# Fitting an antibody to an HMA domain

The site on this HMA domain-containing protein from Alphaproteobacteria poses a mixed chemical problem. Aromatic and aliphatic side chains lie among cysteines, serines and charged groups, so a binder must cover nonpolar surface while finding partners for the polar atoms it buries.

Target sequence: MKHLLLAASLGLAPVALQADEAETRLHVTGLTCPSCSYIVGTTLKRVDTVEIAEFTEGEAEDGIYVLRYDEAVTDPEALIAAVTGVGYGAALAAGSGS

Starting antibody Fv: VH: QVQLQESGPGLVKPSETLSLTCTVSGFSISRDALVWVRQAPGKGLEWLGVIIYSGATIYNTPFTSRLTISVDTSKNQFSLKLSSVTAADTAVYYCARIQNFAFDHWGQGTLVTVSS VL: EIVLTQSPDFQSVTPKEKVTITCRASQSVHGFIHWYQQKPDQSPKLLIKHNSKLESGIPSRFSGSGSGTDFTLTINSLEAEDAATYYCQQDDGPPITFGQGTKLEIK

Here is the predicted structure of the unmutated complex.
Amino acid sequence: MKHLLLAASLGLAPVALQADEAETRLHVTGLTCPSCSYIVGTTLKRVDTVEIAEFTEGEAEDGIYVLRYDEAVTDPEALIAAVTGVGYGAALAAGSGS
Amino acid sequence: QVQLQESGPGLVKPSETLSLTCTVSGFSISRDALVWVRQAPGKGLEWLGVIIYSGATIYNTPFTSRLTISVDTSKNQFSLKLSSVTAADTAVYYCARIQNFAFDHWGQGTLVTVSS
Amino acid sequence: EIVLTQSPDFQSVTPKEKVTITCRASQSVHGFIHWYQQKPDQSPKLLIKHNSKLESGIPSRFSGSGSGTDFTLTINSLEAEDAATYYCQQDDGPPITFGQGTKLEIK
Repeated sequence: MKHLLLAASLGLAPVALQADEAETRLHVTGLTCPSCSYIVGTTLKRVDTVEIAEFTEGEAEDGIYVLRYDEAVTDPEALIAAVTGVGYGAALAAGSGS
Repeated sequence: QVQLQESGPGLVKPSETLSLTCTVSGFSISRDALVWVRQAPGKGLEWLGVIIYSGATIYNTPFTSRLTISVDTSKNQFSLKLSSVTAADTAVYYCARIQNFAFDHWGQGTLVTVSS
Repeated sequence: EIVLTQSPDFQSVTPKEKVTITCRASQSVHGFIHWYQQKPDQSPKLLIKHNSKLESGIPSRFSGSGSGTDFTLTINSLEAEDAATYYCQQDDGPPITFGQGTKLEIK
């Protein structure tokens, strides 16, 4: 991880070598209570580098989280594990690279 | 019908502990989360912290050493304790429910005055 | 901490006019902006969640728009009962923060 910043010495500004964050759409189920989506969201934000770009409620006590993160630090499996670890269902949404 | 109701002493002496209870009706807090927010007279809204049903908390940074939020699911109640109060802690205190990241139901608020 | 700056702090408004209130975040909040109305001696009331989703029971003259760092609450055809203080609030990152408020009074 450490020398991704050394690639910046190839004549580009360090800010210009910040790669696009990875983006994953996560389908979460079991959102049966008013604050369930917030609890899941708080859990996801505790995973290092993770930001929630969007949350969309579904019609079946579910929702889609659009997540951005540093691929060098975390991955979709860690995101799923975080959500399932607090008692909710999670899977990659269709078209999110699964 | 969802209701939240704050209760507790309206007057607290400096250096003592402010203690409030939020009683919830119309929904079960067994899988839910509550926030505490305050508003000093003539001022804006200030978030204090959140607690979820498991007892896990996130506190606003200025309050981390003085604030304790707790939950009693058997009574459908949340509690707030703020230690070592000063006049700057004089405010209306609200509890509120989180619905999908927003605060959809608020208690009526209770004024706590810190004065000798 | 994410600072929310509202404009204006105060506005005297005429009924039936269009009113806009802005909320600028110090960094992106990814649309996790919510708007509240607070009348004198009352608790805040949720108007709009997630930037643009009108809460149930709120009149359609209220709307929200914006993205990233710049957000707007709009009241189309202001009514006298809309005299209140309006707050934006973000829940993108802890701590949860509010704007300083915008007070609307009727001329």

Binder residues are marked HC (heavy chain) or LC (light chain), and unmarked residues belong to the target. Numbering is sequential along each chain. All structures are computer models, and effects on binding are predicted from them rather than measured. Each trial is compared with the parent sequence, meaning the best design so far.

## Trial 1: HC I98L

Problem: HC I98, in CDR-H3, rests against the helix residues S35 and Y38. Is HC I98L predicted to be harmful or helpful?

Solution: Very harmful, apparently, so the parent sequence stays. The variant has no reliable modelled pose. Leucine matches isoleucine in size but branches farther from the backbone, which suggests that shape matters here.

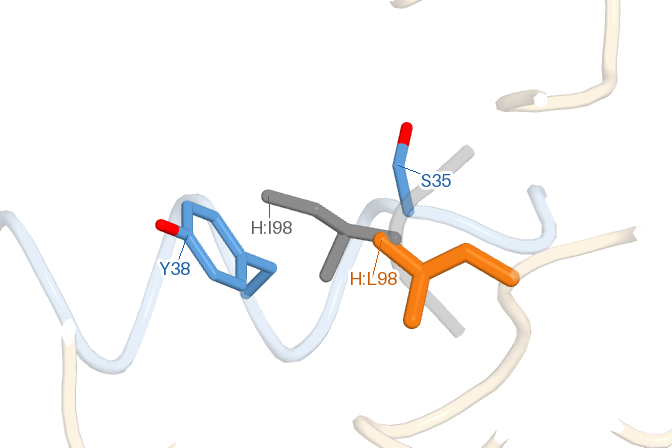
HC I98L beside S35 and Y38, with the old side chain gray, the new one orange and target residues blue. Only one of the repeated predictions is pictured each time, with dashes for its possible hydrogen bonds; the discussion ignores those that don't recur across predictions.

## Trial 2: HC R31I

Problem: HC R31, in CDR-H1, touches C33 and Y88 and hydrogen-bonds to Y88. Explain what HC R31I does to predicted binding.

Solution: It impairs predicted binding and is dropped. The complex cannot be modelled with confidence, but an isoleucine side chain cannot form hydrogen bonds, so the link to Y88 is a likely loss.

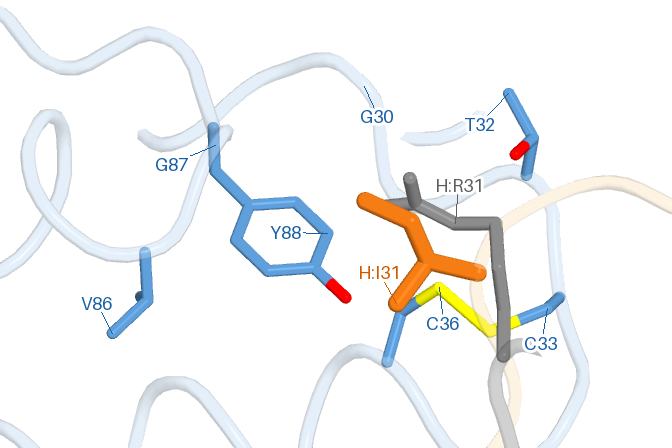
HC R31I near target T32, C33 and Y88.

## Trial 3: HC R97K

Problem: HC R97, in CDR-H3, lies against the loop residue P34. Say whether HC R97K raises computed binding.

Solution: It doesn't; computed binding falls sharply, and arginine stays. No dependable pose emerges. Because lysine keeps the positive charge, arginine's reach or flat guanidinium group is probably what counts.

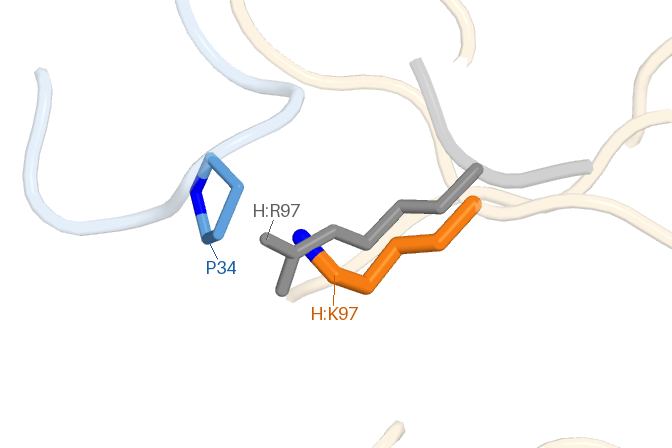
HC R97K beside target P34.

## Trial 4: HC F101M

Problem: HC F101, in CDR-H3, contacts S37, Y38 and G41 on a helix and F55 on a strand. True or false: with HC F101M, the antibody is expected to bind less well than the parent sequence.

Solution: True; it is expected to bind far less well and is set aside. Its placement is uncertain. Methionine is also nonpolar, but its flexible chain may fill the space between helix and strand less well than a broad ring.

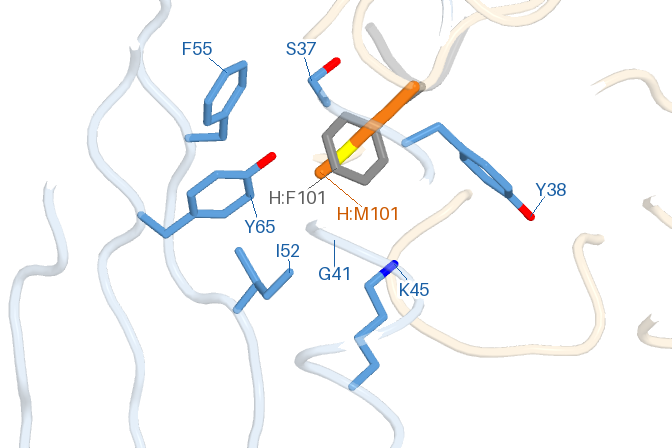
HC F101M among target S37, Y38, G41 and F55.

## Trial 5: HC A56M

Problem: HC A56, in CDR-H2, makes no lasting contact with the target. Does HC A56M strengthen the antibody's modelled hold?

Solution: Yes, modelled binding strengthens, and the mutation joins the parent sequence. HC M56 reaches R46, plausibly laying its longer side chain along the arginine's hydrocarbon stem. This seems to outweigh losing the HC N100 hydrogen bond to S37 and the packing of LC H30 against I52.

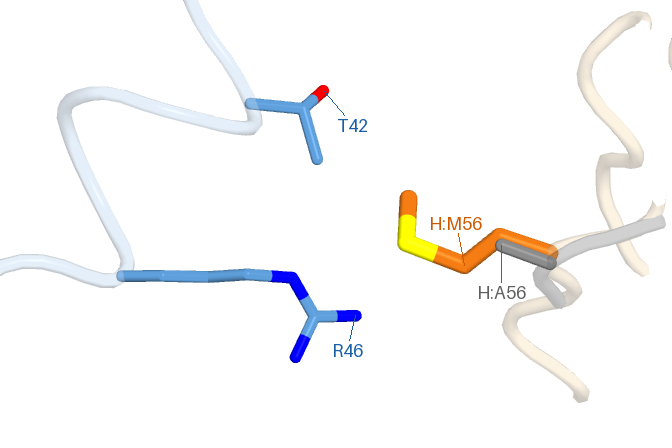
HC A56M near target T42 and R46.

## Trial 6: HC A33H

Problem: HC A33, in CDR-H1, hydrogen-bonds through its backbone to S35. Is HC A33H harmful or helpful in the prediction?

Solution: Strongly harmful, apparently, so alanine remains. The modelling yields no trustworthy arrangement. A backbone hydrogen bond requires a close approach, and a bulky imidazole may crowd the target or the neighbouring antibody loops.

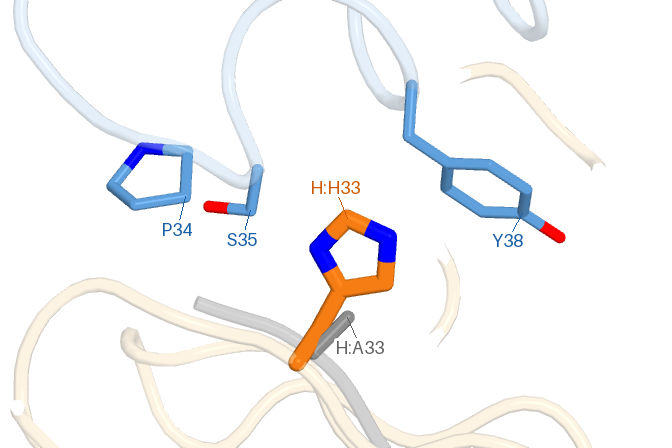
HC A33H near target P34, S35 and Y38, with the old binder laid onto the new pose.

## Trial 7: HC R31S

Problem: In the current parent sequence, HC R31 touches C33 and hydrogen-bonds to Y88. Explain what HC R31S is expected to do to binding.

Solution: It is expected to impair binding severely and is not kept. The new contacts are unresolved. Serine is polar but probably too short for either of arginine's roles, whereas isoleucine at least offers some bulk.

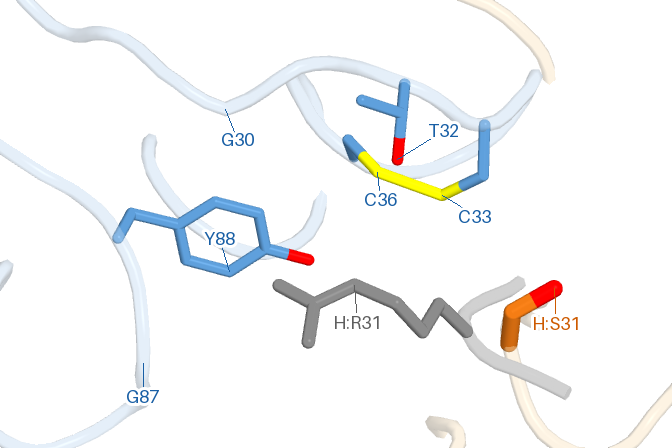
HC R31S near target C33, C36 and Y88.

## Trial 8: HC I98M

Problem: HC I98 sits against S35 and Y38, and its backbone now hydrogen-bonds to that of S35. Say whether HC I98M raises predicted binding.

Solution: It doesn't; it lowers predicted binding greatly, so the parent sequence is unchanged. No convincing pose is found. Like leucine, methionine lacks the beta branch that may help isoleucine brace this loop.

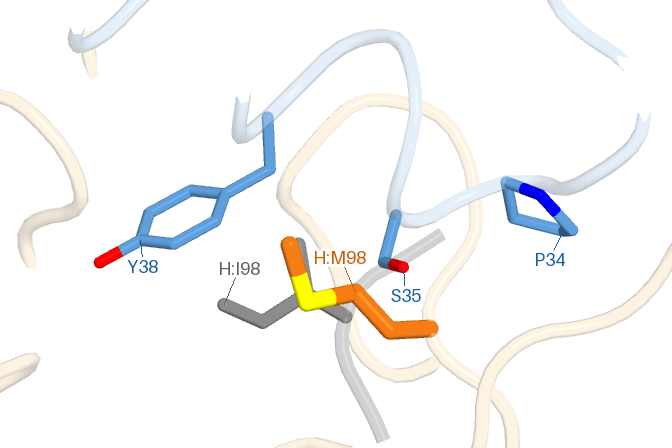
HC I98M beside target P34, S35 and Y38.

## Trial 9: LC G31R

Problem: LC G31, in CDR-L1, has no consistent target contact. True or false: with LC G31R, computed binding falls below that of the parent sequence.

Solution: False; computed binding improves, and the mutation is carried forward with HC A56M. LC R31 lies against E54, while LC H50 in CDR-L2 gains contact with F55. A long, positive side chain likely suits this acidic strand, although no salt bridge is established.

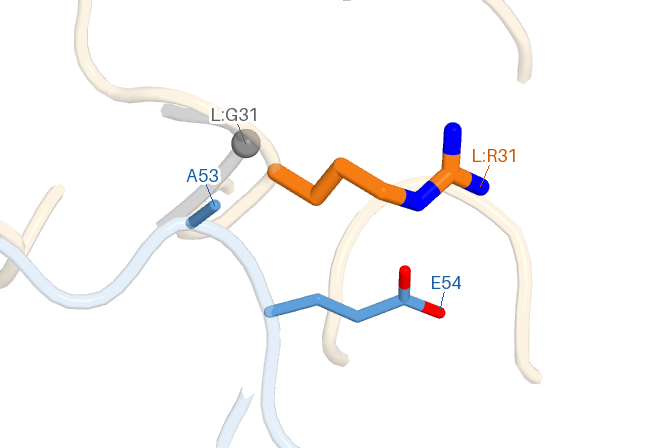
LC G31R beside target A53 and E54.

## Trial 10: LC P94D

Problem: LC P94, in CDR-L3, does not steadily touch the target. Does LC P94D strengthen the antibody's predicted grip?

Solution: Yes, it strengthens predicted binding and enters the parent sequence. LC D94 makes no lasting target contact either, so the contacts do not explain the gain. Replacing proline might let the loop relax, but that is conjecture.

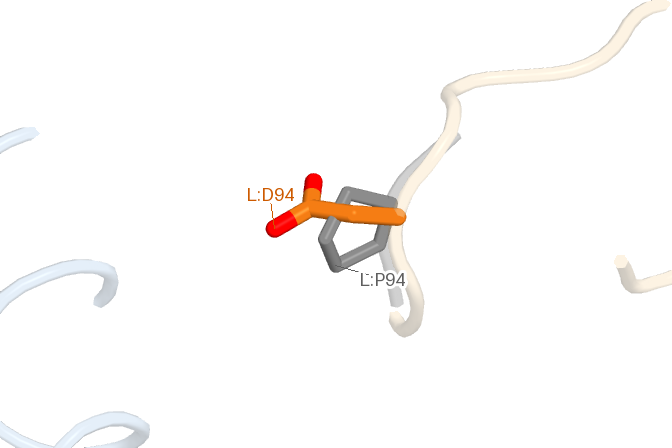
LC P94D, with no target residue close enough to be drawn.

## Trial 11: LC H30Q

Problem: LC H30, in CDR-L1, rests on E51 and A53 and hydrogen-bonds to the backbone of I52. Is LC H30Q predicted to harm or help?

Solution: It apparently does great harm, so histidine stays. LC Q30 still touches A53 but hydrogen-bonds to E51 and R68 instead, and LC F32 loses contact with F55. The new bonds seem a poor exchange for a ring that fits against the strand and engages its backbone.

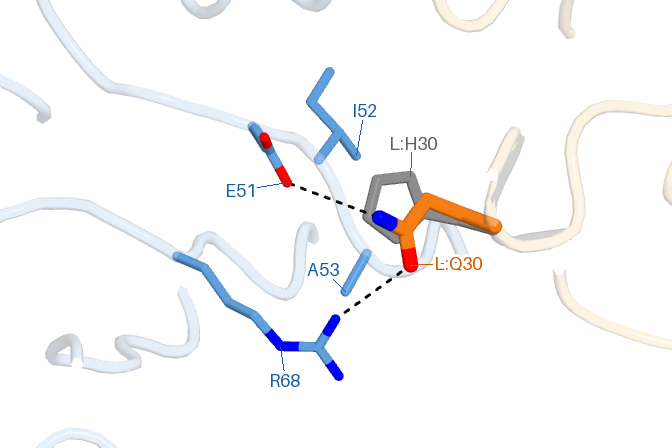
LC H30Q among target E51, I52, A53 and R68.

## Trial 12: HC I98L

Problem: The parent sequence now carries HC A56M + LC G31R + LC P94D. Its HC I98 touches Y38 and makes backbone hydrogen bonds with S35. Explain what HC I98L does to modelled binding in this setting.

Solution: It again impairs modelled binding badly and is dropped. HC L98 contacts S35 and Y38, but the hydrogen bonds to S35 from this position and from HC D32 disappear. New ones, from HC R31 to T32 and S35 and from HC N100 to S37, do not compensate. Moving the branch probably disturbs the polar network around S35.

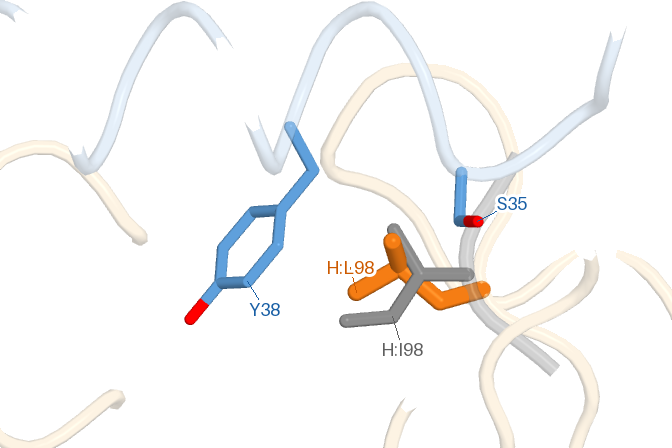
HC I98L beside target S35 and Y38.

## Trial 13: HC R31I

Problem: HC R31 still meets C33 and hydrogen-bonds to Y88. Say whether HC R31I raises the expected binding of the present parent sequence.

Solution: It doesn't; expected binding drops, and arginine is retained. HC I31 preserves the C33 contact but loses the bond to Y88, while LC H30 gains a hydrogen bond to E51. The surviving packing may explain why isoleucine costs less than serine.

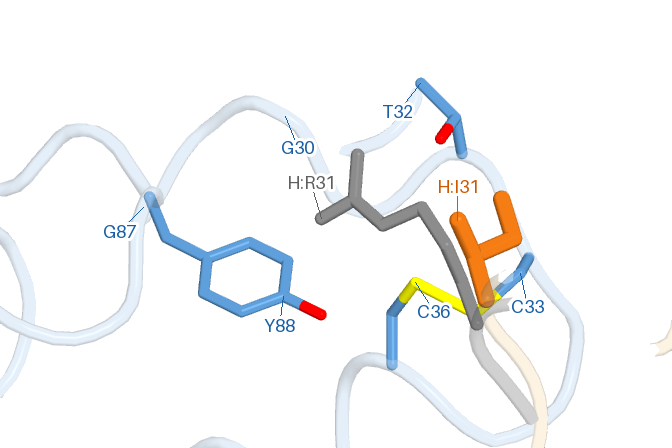
HC R31I near target T32, C33 and Y88.

## Trial 14: HC Q99L

Problem: HC Q99, in CDR-H3, leans on P34 and hydrogen-bonds to E57. True or false: with HC Q99L, the antibody is no longer predicted to bind as well as the parent sequence.

Solution: True; predicted binding is much weaker, and glutamine stays. HC L99 keeps P34 but cannot bond to E57. HC N100 also loses contact with F55, although LC I96 now meets Y38. A nonpolar side chain is probably a poor neighbour for the E57 carboxylate.

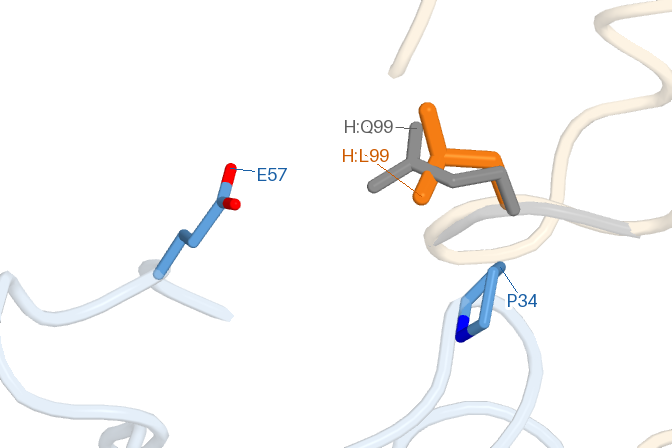
HC Q99L beside target P34 and E57.

## Trial 15: HC I98S

Problem: HC I98 engages S35 through its backbone and lies against Y38. Does HC I98S strengthen the computed hold on the target?

Solution: No, computed binding gets far weaker, and the mutation is discarded. The pose is too uncertain to read. Serine presumably leaves a gap beside Y38, and like leucine and methionine it lacks isoleucine's beta-branched shape.

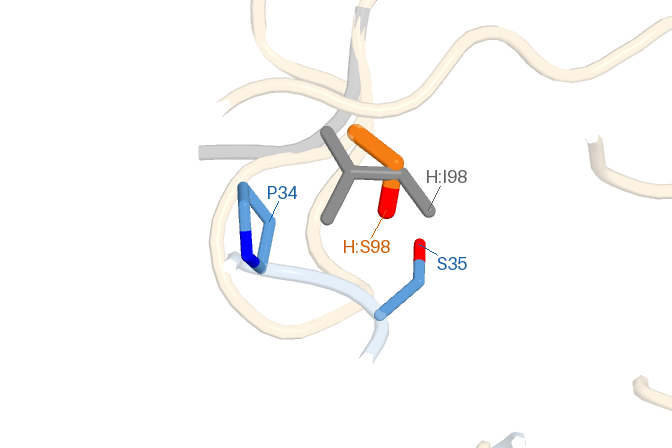
HC I98S near target P34 and S35, with the old binder laid onto the new pose.

## Trial 16: LC H30V

Problem: LC H30 contacts E51 and A53 and bonds to the I52 backbone. Is LC H30V expected to be harmful or helpful?

Solution: Very harmful, apparently, so the parent sequence stands. LC V30 touches only A53, and the pose shifts. HC M56 meets V86, HC I58 meets T42, and the HC Y59 backbone bonds to R46, but HC Y53 leaves I39, HC N100 leaves F55, and LC R31 leaves E54. Valine and glutamine both lose the bond to I52, suggesting that histidine helps anchor the light chain.

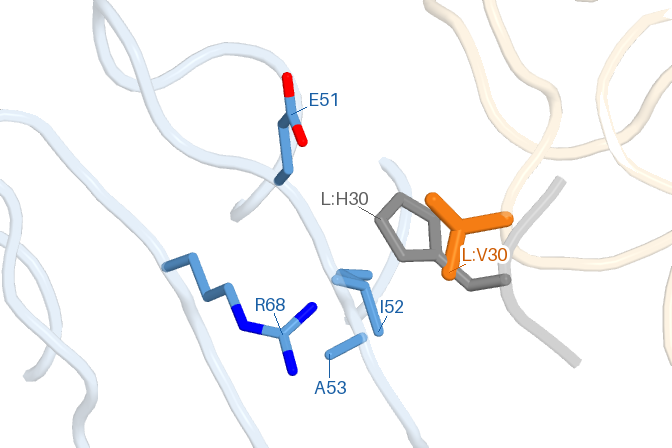
LC H30V near target E51, I52, A53 and R68.

## The resulting design: HC A56M + LC G31R + LC P94D

The highest-ranked variant is predicted to bind far better than the start, and its interface is modelled with confidence.

Final sequence: VH: QVQLQESGPGLVKPSETLSLTCTVSGFSISRDALVWVRQAPGKGLEWLGVIIYSGMTIYNTPFTSRLTISVDTSKNQFSLKLSSVTAADTAVYYCARIQNFAFDHWGQGTLVTVSS VL: EIVLTQSPDFQSVTPKEKVTITCRASQSVHRFIHWYQQKPDQSPKLLIKHNSKLESGIPSRFSGSGSGTDFTLTINSLEAEDAATYYCQQDDGDPITFGQGTKLEIK

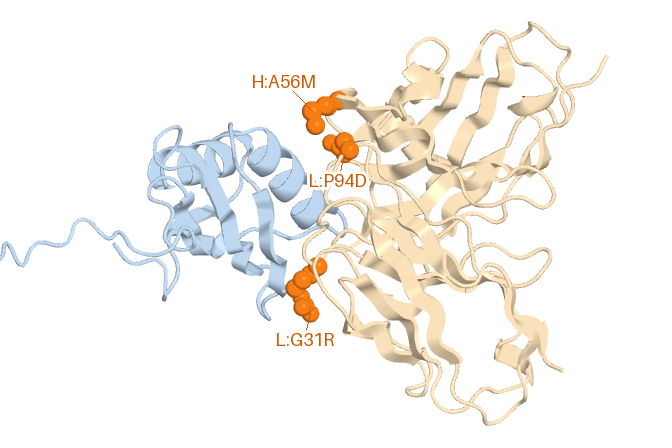
The whole final complex, with the target pale blue, the binder pale orange and side chains that differ from the start as orange spheres.

## What this target wants from a binder

The predictions favor a close heavy-chain fit around P34, S35 and Y38. That means beta-branched, nonpolar HC I98 against Y38, aromatic HC F101 spanning Y38 and F55, and arginine at HC 97 against P34. Polar groups need partners too: HC D32 and the backbone of small HC A33 bond to S35, the amide-bearing HC Q99 bonds to E57, and long HC R31 reaches Y88.

Along the strand from E51 to F55, the predictions favor histidine at LC 30, bonded to the target backbone, and a long, positive side chain at LC 31 beside E54. At the margins they prefer methionine at HC 56 and aspartate at LC 94, although neither holds a steady target contact in the final model.

The changes to avoid, on these predictions, are adding bulk at HC 33, removing the ring at HC 101 or LC 30, shortening HC 31, and making HC 99 nonpolar. Even conservative swaps such as HC I98L and HC R97K carry large predicted costs, so matching size or charge alone appears insufficient at the core of this interface.